A protein surface built around a β-sheet poses a mixed chemical problem. Its exposed hydrophobic side chains can be covered by a partner, but the backbone and polar groups beside them need new hydrogen bonds wherever that partner displaces water. Here such a surface belongs to a ubiquitin-like domain-containing protein from Triticinae, and the partner is a helical minibinder of 89 residues. All structures and binding outcomes below are computed predictions, not laboratory measurements.

Target sequence: AQPSAQPQTYLDLAPTTAKPPPRNQSPSRRPLHKNRSRSMKIHVRLLNNTAHDLEVEGSDTIGSVKAKIMEKEGVPPQQQLLFFADEGLEDARTLADHGIEDGASVCLIAINMQG

Starting binder: LNLNYMFSWKEIQRVLYKLYKAMKSRMSLVDFRRFLEKFNKKDKSGVYTAKELFRKLVDSFLDLFPDASREELEDFIRKLRKVMEEVEQ

In silico complex, binder last:
Amino acid sequence: AQPSAQPQTYLDLAPTTAKPPPRNQSPSRRPLHKNRSRSMKIHVRLLNNTAHDLEVEGSDTIGSVKAKIMEKEGVPPQQQLLFFADEGLEDARTLADHGIEDGASVCLIAINMQG
Amino acid sequence: LNLNYMFSWKEIQRVLYKLYKAMKSRMSLVDFRRFLEKFNKKDKSGVYTAKELFRKLVDSFLDLFPDASREELEDFIRKLRKVMEEVEQ
Repeated sequence: AQPSAQPQTYLDLAPTTAKPPPRNQSPSRRPLHKNRSRSMKIHVRLLNNTAHDLEVEGSDTIGSVKAKIMEKEGVPPQQQLLFFADEGLEDARTLADHGIEDGASVCLIAINMQG
Repeated sequence: LNLNYMFSWKEIQRVLYKLYKAMKSRMSLVDFRRFLEKFNKKDKSGVYTAKELFRKLVDSFLDLFPDASREELEDFIRKLRKVMEEVEQ
């Protein structure tokens, strides 16, 4: 019995004997850029034996680090000197530019320029 | 060195960083903090002429090292002048 039409037009697909595996809508994961947002932690030591941890990224400028310190300590960036490995840290450079990596300790000296 | 040049805080910071670098064979960071404590006392707002900055830093050196030899003082002064000139540019 040959109906005038196949029960479904799916038979138009004439046997995909092919096993075309390449339907590659395969399980592509979400883009893998989590590691680009990974923060690191540095330890800011004041010479009065106080220390604080900051969440930072290597691309952060020293100026932005000073802003974070102001949020925690209330010290305006204009009163902050930061040192690492016996070098002063310049506001326009980044942590990476100074070679500061996760877990590093930096020293803060607060200097008050107001009379 | 133009003694009337006005150093901004950003320039003073660079002077202080460069000075620490030039003096770290003589001053540990702890010494430098103590040096800067003398600098801090009763200061006006954070803009200084070169004359004022120079005087303040020389006074701080003498307070920290009251028994410094003449040679040591002259060496400090040379380094300070060099650093201030570099930043003034």

Each round makes one or more replacements in the baseline, meaning the best binder so far.

## Round 1: Q13E

The Q13E variant's predicted grip on the target is looser than before. In the baseline, Gln13 on binder helix 1 hydrogen-bonds to target Lys66 and rests against target Leu81. With glutamate, the binder cannot be placed reliably. An acid might seem a good partner for lysine, but it lacks glutamine's hydrogen-bond donor, which may matter here. Gln13 stays.

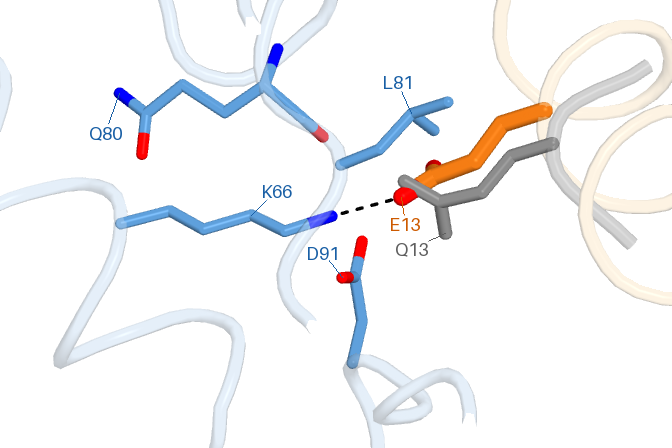
Q13E beside target Lys66, Gln80 and Leu81, with the old side chain gray, the new one orange and target residues blue. In every panel, a dashed line is a polar contact in that particular model; the text follows the consensus of the predictions, so the two can differ.

## Round 2: D43M, G46P and K79R

On this prediction, D43M, G46P and K79R together would make binding weaker. The binder's loop residue Gly46 only grazes target Met113, while its Asp43 (loop) and Lys79 (helix 4) have no lasting contact. The variant's position on the target is uncertain. Proline may restrict a loop that needs glycine's flexibility, but the three effects cannot be separated. None is kept.

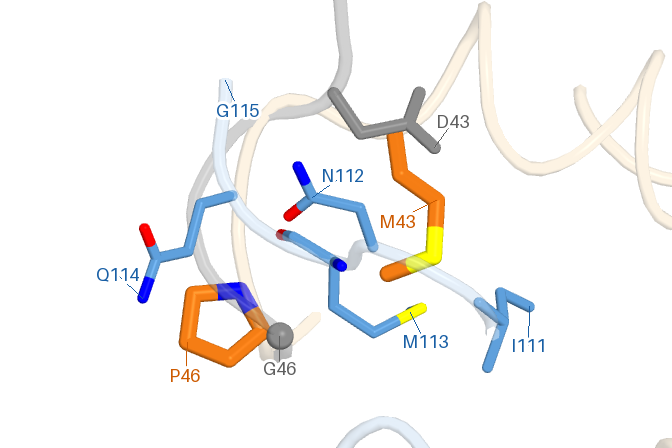
G46P and D43M, overlaid on the baseline's pose, near target Ile111 through Gly115.

## Round 3: E71K

With E71K in place, the binder is predicted to underperform the baseline. Glu71, on binder helix 4, has no persistent contact with the target, yet reversing its charge leaves no dependable model of the complex. The contacts do not explain this result, and the baseline stands.

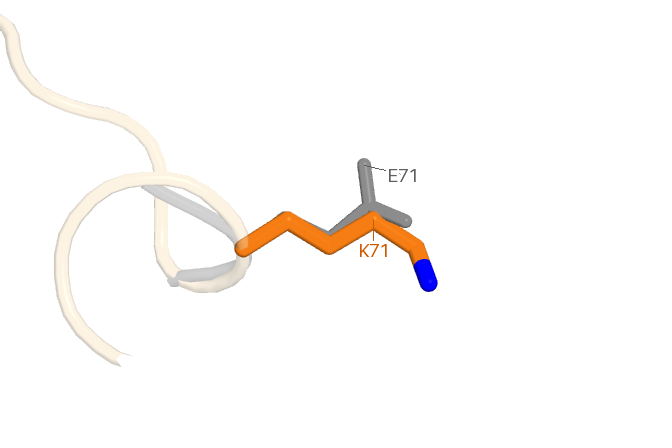
E71K, overlaid on the baseline's pose, with no target residue near enough to draw.

## Round 4: Y17W

Y17W is a large loss for predicted binding. Tyr17, on binder helix 1, lies against target Leu81, Phe83, Gly88 and Leu89, and hydrogen-bonds to the backbone of target Leu82 and Leu89. The tryptophan variant has no well-defined placement. Its larger ring lacks a hydroxyl, so it probably spoils both the fit and the hydrogen bonding. Tyr17 stays.

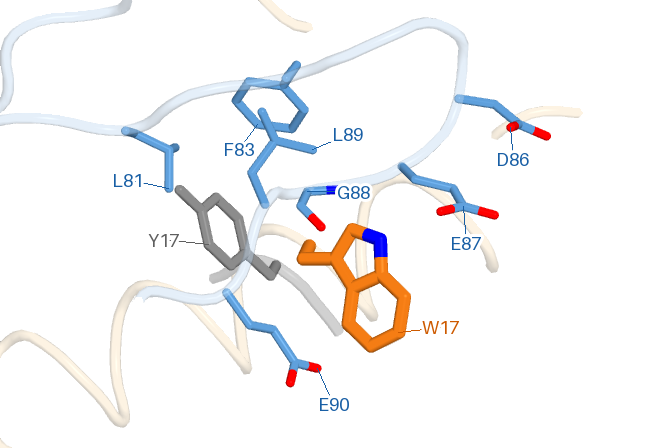
Y17W among target Leu81, Phe83, Gly88 and Leu89.

## Round 5: N40E

The N40E variant's modelled grip is about as tight as before. Asn40, on binder helix 2, touches target Ile111 and hydrogen-bonds to the backbone of target Asn112. Glutamate preserves both interactions and also leans on Asn112. Either polar side chain seems able to do this job, and the baseline keeps asparagine.

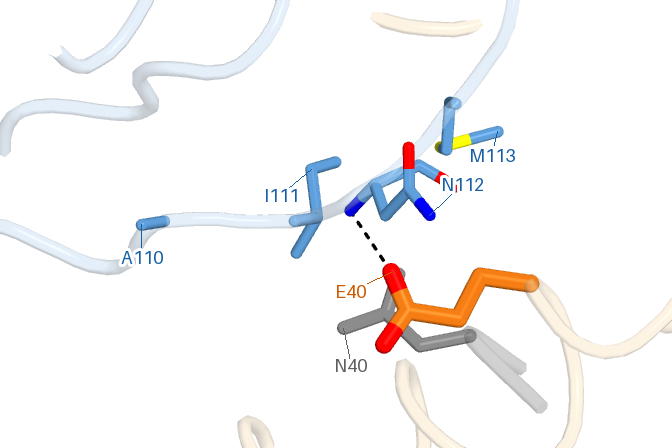
N40E alongside target Ala110, Ile111, Asn112 and Met113.

## Round 6: L36W, F39Y and K42N

By this calculation, L36W, F39Y and K42N would make binding much weaker. All lie on binder helix 2: Leu36 lightly brushes target Leu81, Ile109 and Ile111, Phe39 rests on target Met113, and Lys42 just reaches target Gly115. No trustworthy arrangement emerges for the variant. Tryptophan may crowd the sheet, although this round cannot single out a cause. All three are dropped.

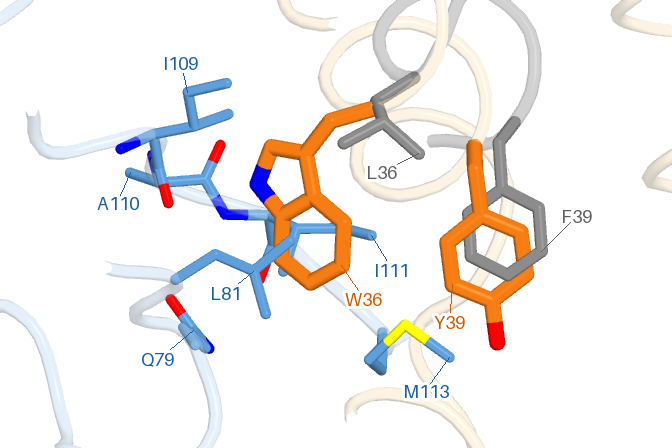
L36W and F39Y, overlaid on the baseline's pose, near target Leu81, Ile109, Ile111 and Met113.

## Round 7: R33A

With R33A in place, the binder far outperforms the baseline in the prediction. Arg33, on binder helix 2, lies against target Leu47 and Ile109 and hydrogen-bonds to the Leu47 backbone. Alanine gives up that bond but still touches both residues.

A plausible reading is that a long, charged side chain is costly to hold against this hydrophobic patch, whereas a methyl group fits easily. A hydrogen bond need not repay the cost of the residue that makes it. R33A enters the baseline.

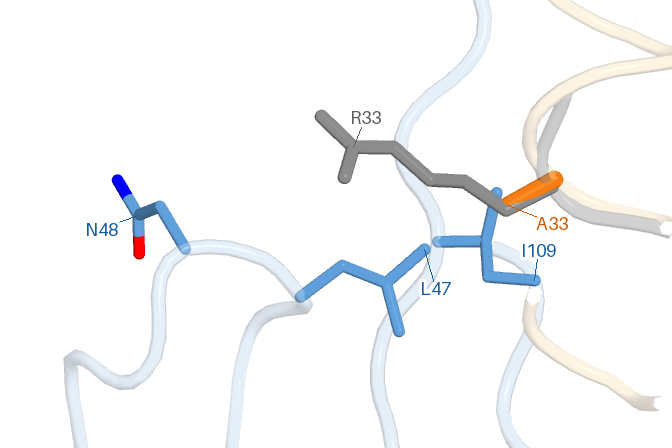
R33A next to target Leu47, Asn48 and Ile109.

## Round 8: F39Y

F39Y is a loss for computed binding. Phe39, on binder helix 2, now sits against target Ile111 and Met113. Tyrosine holds neither contact, although binder Leu16 picks up one with Ile111. The added hydroxyl may be hard to accommodate among these nonpolar neighbours. Phe39 stays.

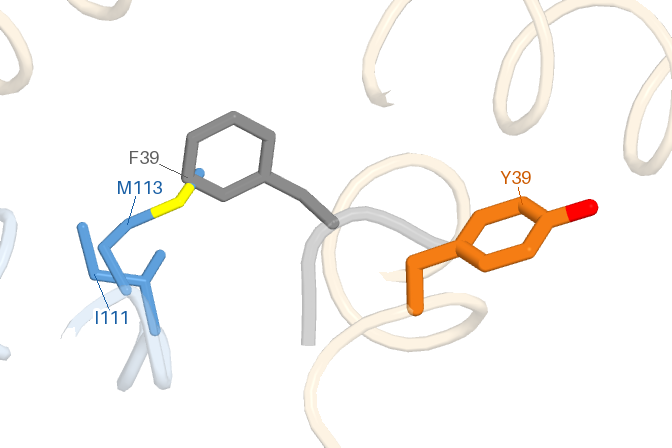
F39Y near target Ile111 and Met113.

## Round 9: L36V

The L36V variant's predicted hold on the target is tighter than before. On binder helix 2, Leu36 contacts target Ile111, while the shorter valine contacts target Ile109 instead.

Binder helix 1 adjusts too. Its Trp9 exchanges target Met113 for Ile111 and Asn112, and its Leu16 reaches Ile111. Binder Gln13 loses its bond to target Lys66, and binder Tyr17 its packing against target Leu89. The smaller side chain may let the helices settle more favorably around Ile111. L36V is carried forward with R33A.

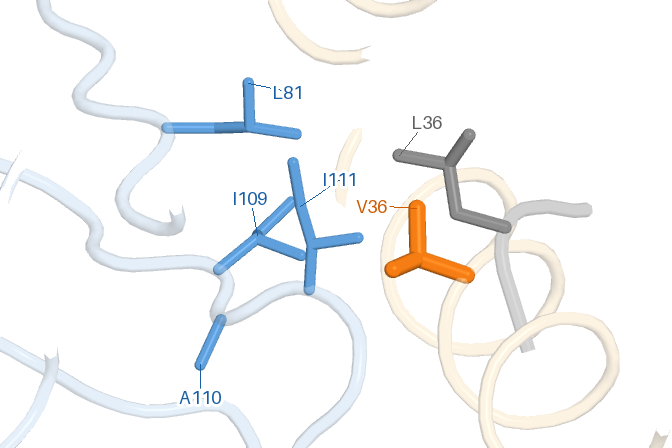
L36V facing target Leu81, Ile109 and Ile111.

## Round 10: W9M

On this prediction, W9M would leave binding about the same. Trp9, on binder helix 1, covers target Gln78, Gln79, Ile111 and Asn112. Methionine keeps Gln78 and otherwise reaches target Met113. That hydrophobic contact may offset what is lost, suggesting that the indole ring is dispensable. The baseline is unchanged.

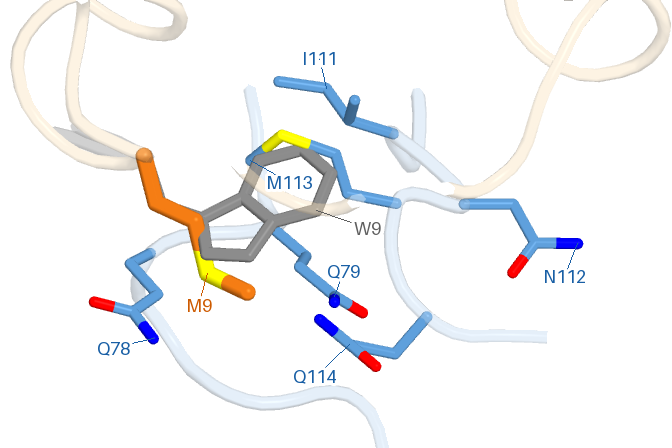
W9M with target Gln78, Gln79, Ile111, Asn112 and Met113.

## Round 11: Y17M

With Y17M in place, the binder is expected to fall short of the baseline. Binder Tyr17 now hydrogen-bonds to target Lys66 as well as to the backbone of target Leu82 and Leu89. Methionine preserves the packing against target Leu81, Phe83 and Gly88 but makes none of these bonds, which likely explains the loss.

Binder Tyr20 gains a bond to the backbone of target Asp86, and binder Phe32 reaches target Leu81, without making up the difference. Tyr17 stays.

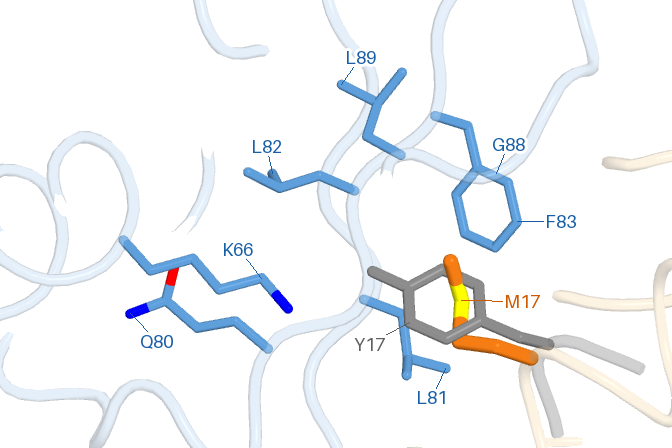
Y17M amid target Lys66, Leu81, Leu82, Phe83, Gly88 and Leu89.

## Round 12: Q13I

Q13I is a large loss for modelled binding. In this baseline, binder Gln13 hydrogen-bonds to the backbone of target Pro77, Gln78 and Gln80 while resting against target Gln78 and Leu81. The isoleucine variant cannot be positioned with any certainty. Neither isoleucine nor the glutamate of round 1 can donate side-chain hydrogen bonds to backbone carbonyls, so the amide appears to be what counts. Gln13 is retained.

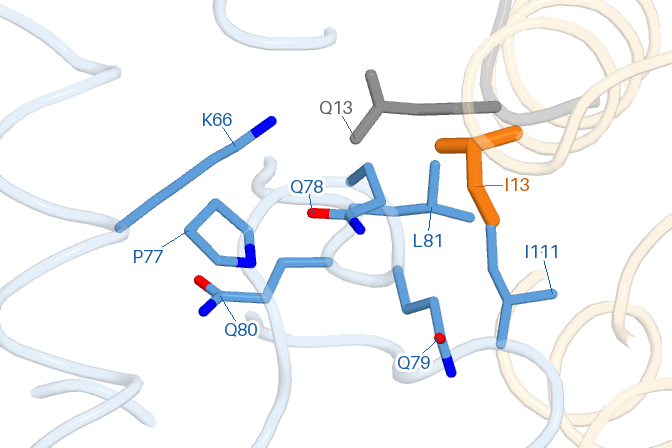
Q13I, overlaid on the baseline's pose, beside target Lys66 and Pro77 through Leu81.

## Round 13: K44L

The K44L variant's computed grip is neither appreciably tighter nor looser. In the binder's loop, Lys44 skims target Gln114, and leucine only skims target Asn112. Added hydrophobicity probably brings little where so little surface is buried. The replacement is not kept.

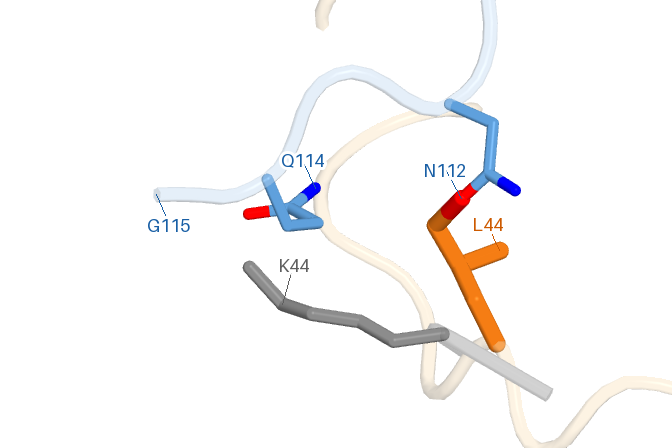
K44L near target Asn112, Gln114 and Gly115.

## Round 14: F39Y with Val36 present

On the current baseline, F39Y is predicted to make binding much weaker. Binder Phe39 rests on target Ile111, and tyrosine again finds no stable contact. Binder Trp9 also shifts from target Asn112 to Met113. A loss on two different baselines strengthens the inference that a hydroxyl is unwelcome here. Phe39 remains.

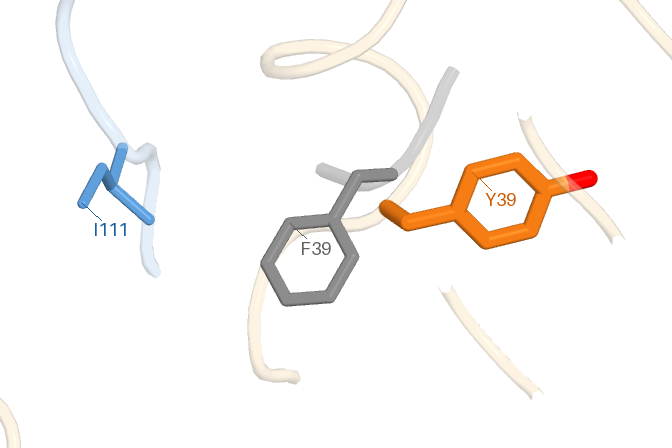
F39Y beside target Ile111.

## Round 15: S8N, W9Y and D43M

With S8N, W9Y and D43M in place, the binder is predicted to outperform the baseline. Binder position 8, in a loop, has no steady contact as either serine or asparagine. Binder Tyr9 keeps tryptophan's contacts with target Gln78, Gln79 and Ile111, but not Asn112. Where binder Asp43 merely grazes target Asn112, Met43 settles against target Ile111 and Met113, and binder Phe39 loses its contact with Ile111.

Exchanging a charge for a flexible nonpolar chain beside hydrophobic residues is an attractive explanation. However, D43M is never tested alone, and it also belongs to the losing set in round 2. All three replacements enter the baseline together.

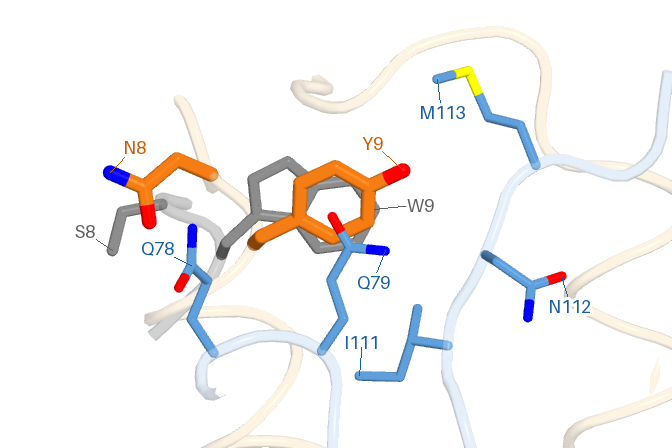
W9Y and S8N with target Gln78, Gln79, Ile111, Asn112 and Met113.

## Round 16: Y9V, L29F and E37D

Together, Y9V, L29F and E37D are a loss for predicted binding. Binder Val9 keeps target Gln78 but trades Gln79 and Ile111 for Met113. On binder helix 2, Phe29 adds target Ile109 to leucine's contacts with target Phe83 and Cys107, while shortening Glu37 to aspartate loses target Leu47.

Binder Gln13, Tyr20 and Phe32 gain interactions with target Gln78, Asp86 and Ile109, respectively, so new contacts do not guarantee a better design. No single replacement can be blamed, and none is kept.

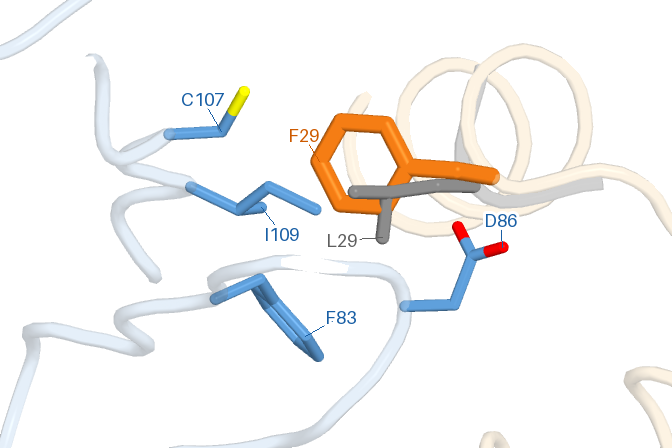
L29F near target Phe83, Cys107 and Ile109.

## Round 17: Y17M, K41A and M43W

With Y17M, K41A and M43W, the modelled grip is far looser than before. Binder Met17 again keeps tyrosine's packing without its hydrogen bonds. On binder helix 2, Ala41 loses lysine's faint contact with target Gln114. Binder Trp43 gives up methionine's hold on target Ile111 and Met113 and only brushes Asn112.

Binder Tyr9 also leaves target Ile111, although binder Gln13 and Tyr20 gain interactions with target Gln78 and Asp86. Round 11 suggests that Y17M contributes to the drop, and the lost loop packing may add to it. The baseline stands.

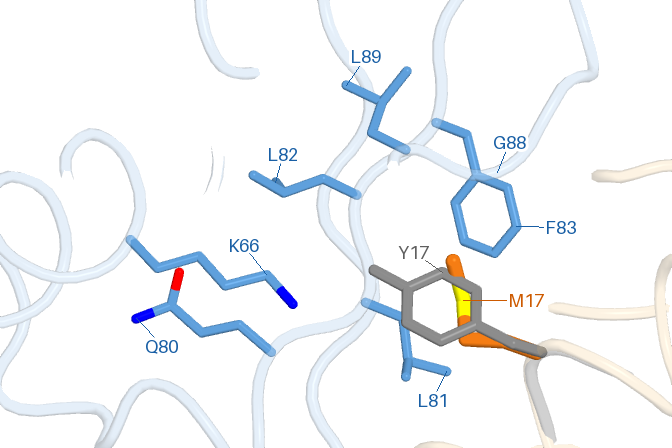
Y17M with target Lys66, Leu81, Leu82, Phe83 and Leu89.

## Round 18: Y20L

On this prediction, Y20L would make binding much weaker. Tyr20, on binder helix 1, lies against target Phe83, and so does leucine. Binder Lys24 gains contact with target Asp86, and binder Gln13 swaps packing against target Gln78 for a backbone hydrogen bond. These changes hardly explain so large a loss, though an aromatic ring may suit Phe83 better than an aliphatic chain does. Tyr20 stays.

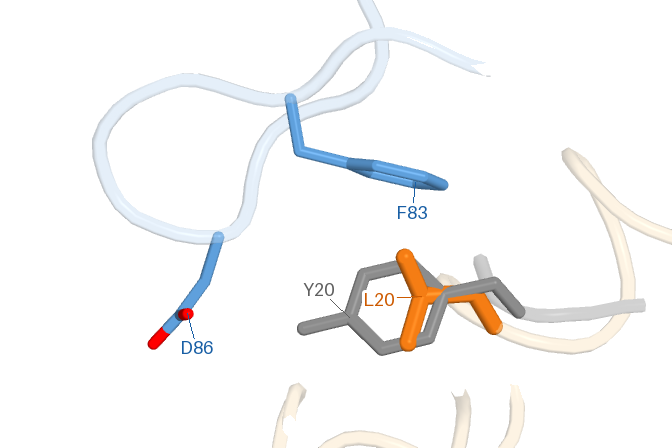
Y20L next to target Phe83 and Asp86.

## Round 19: A33V, E37F and N40A

With A33V, E37F and N40A in place, the binder is computed to fall far below the baseline. On binder helix 2, Ala33 touches target Leu47 and Ile109, and Glu37 touches Leu47. Binder Asn40 rests against target Ile111 and Asn112 and bonds to the backbone of target Ala110 and Asn112.

The variant yields no reliable complex. Crowding near Leu47 and the loss of those hydrogen bonds are both possible causes. None of the replacements is adopted.

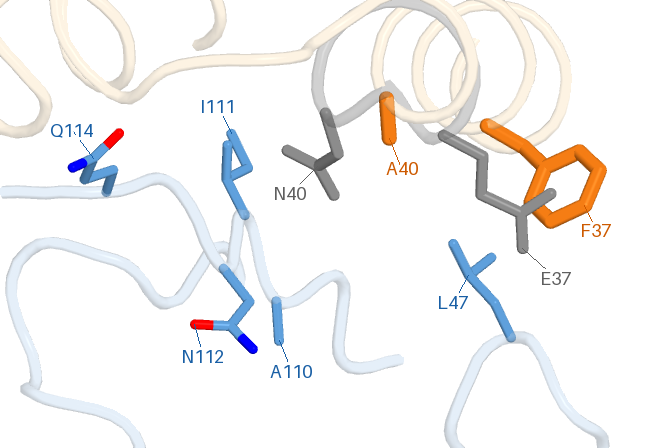
N40A and E37F with target Leu47, Ala110, Ile111 and Asn112.

## What this target wants from a binder

The best design is the baseline from round 15, carrying S8N, W9Y, R33A, L36V and D43M. Its predicted binding is far better than that of the start, and its interface is modelled with confidence.

Final binder: LNLNYMFNYKEIQRVLYKLYKAMKSRMSLVDFARFVEKFNKKMKSGVYTAKELFRKLVDSFLDLFPDASREELEDFIRKLRKVMEEVEQ

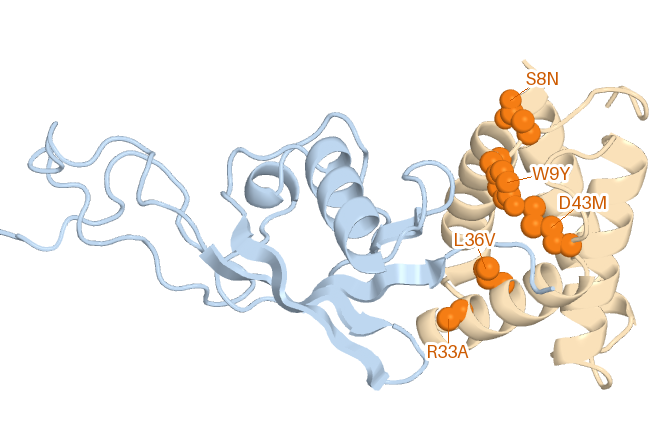
The whole final complex, with the target pale blue, the binder pale orange and the side chains that differ from the start as orange spheres.

On binder helix 1, the predictions favor side chains that combine packing with hydrogen bonds to the target backbone: glutamine at 13 and tyrosine at 17. They also favor tyrosine over leucine at 20, against target Phe83. Binder Leu16, Leu29 and Phe32 extend the hydrophobic cover, and binder Lys24 forms a salt bridge with target Glu87, though none of these is tested alone. Position 9 is more tolerant, accepting tryptophan, methionine or, in combination, tyrosine.

On binder helix 2, they favor small nonpolar residues, alanine at 33 and valine at 36, over the patch formed by target Leu47 and Ile109. Either asparagine or glutamate at binder position 40 can bond to the target backbone. In the binder's loop, methionine at 43 covers target Ile111 and Met113, with support only from a combined change.

The predictions disfavor arginine at binder position 33, tyrosine at 39, and replacements that remove the amide at 13, the phenol at 17 or the aromatic ring at 20.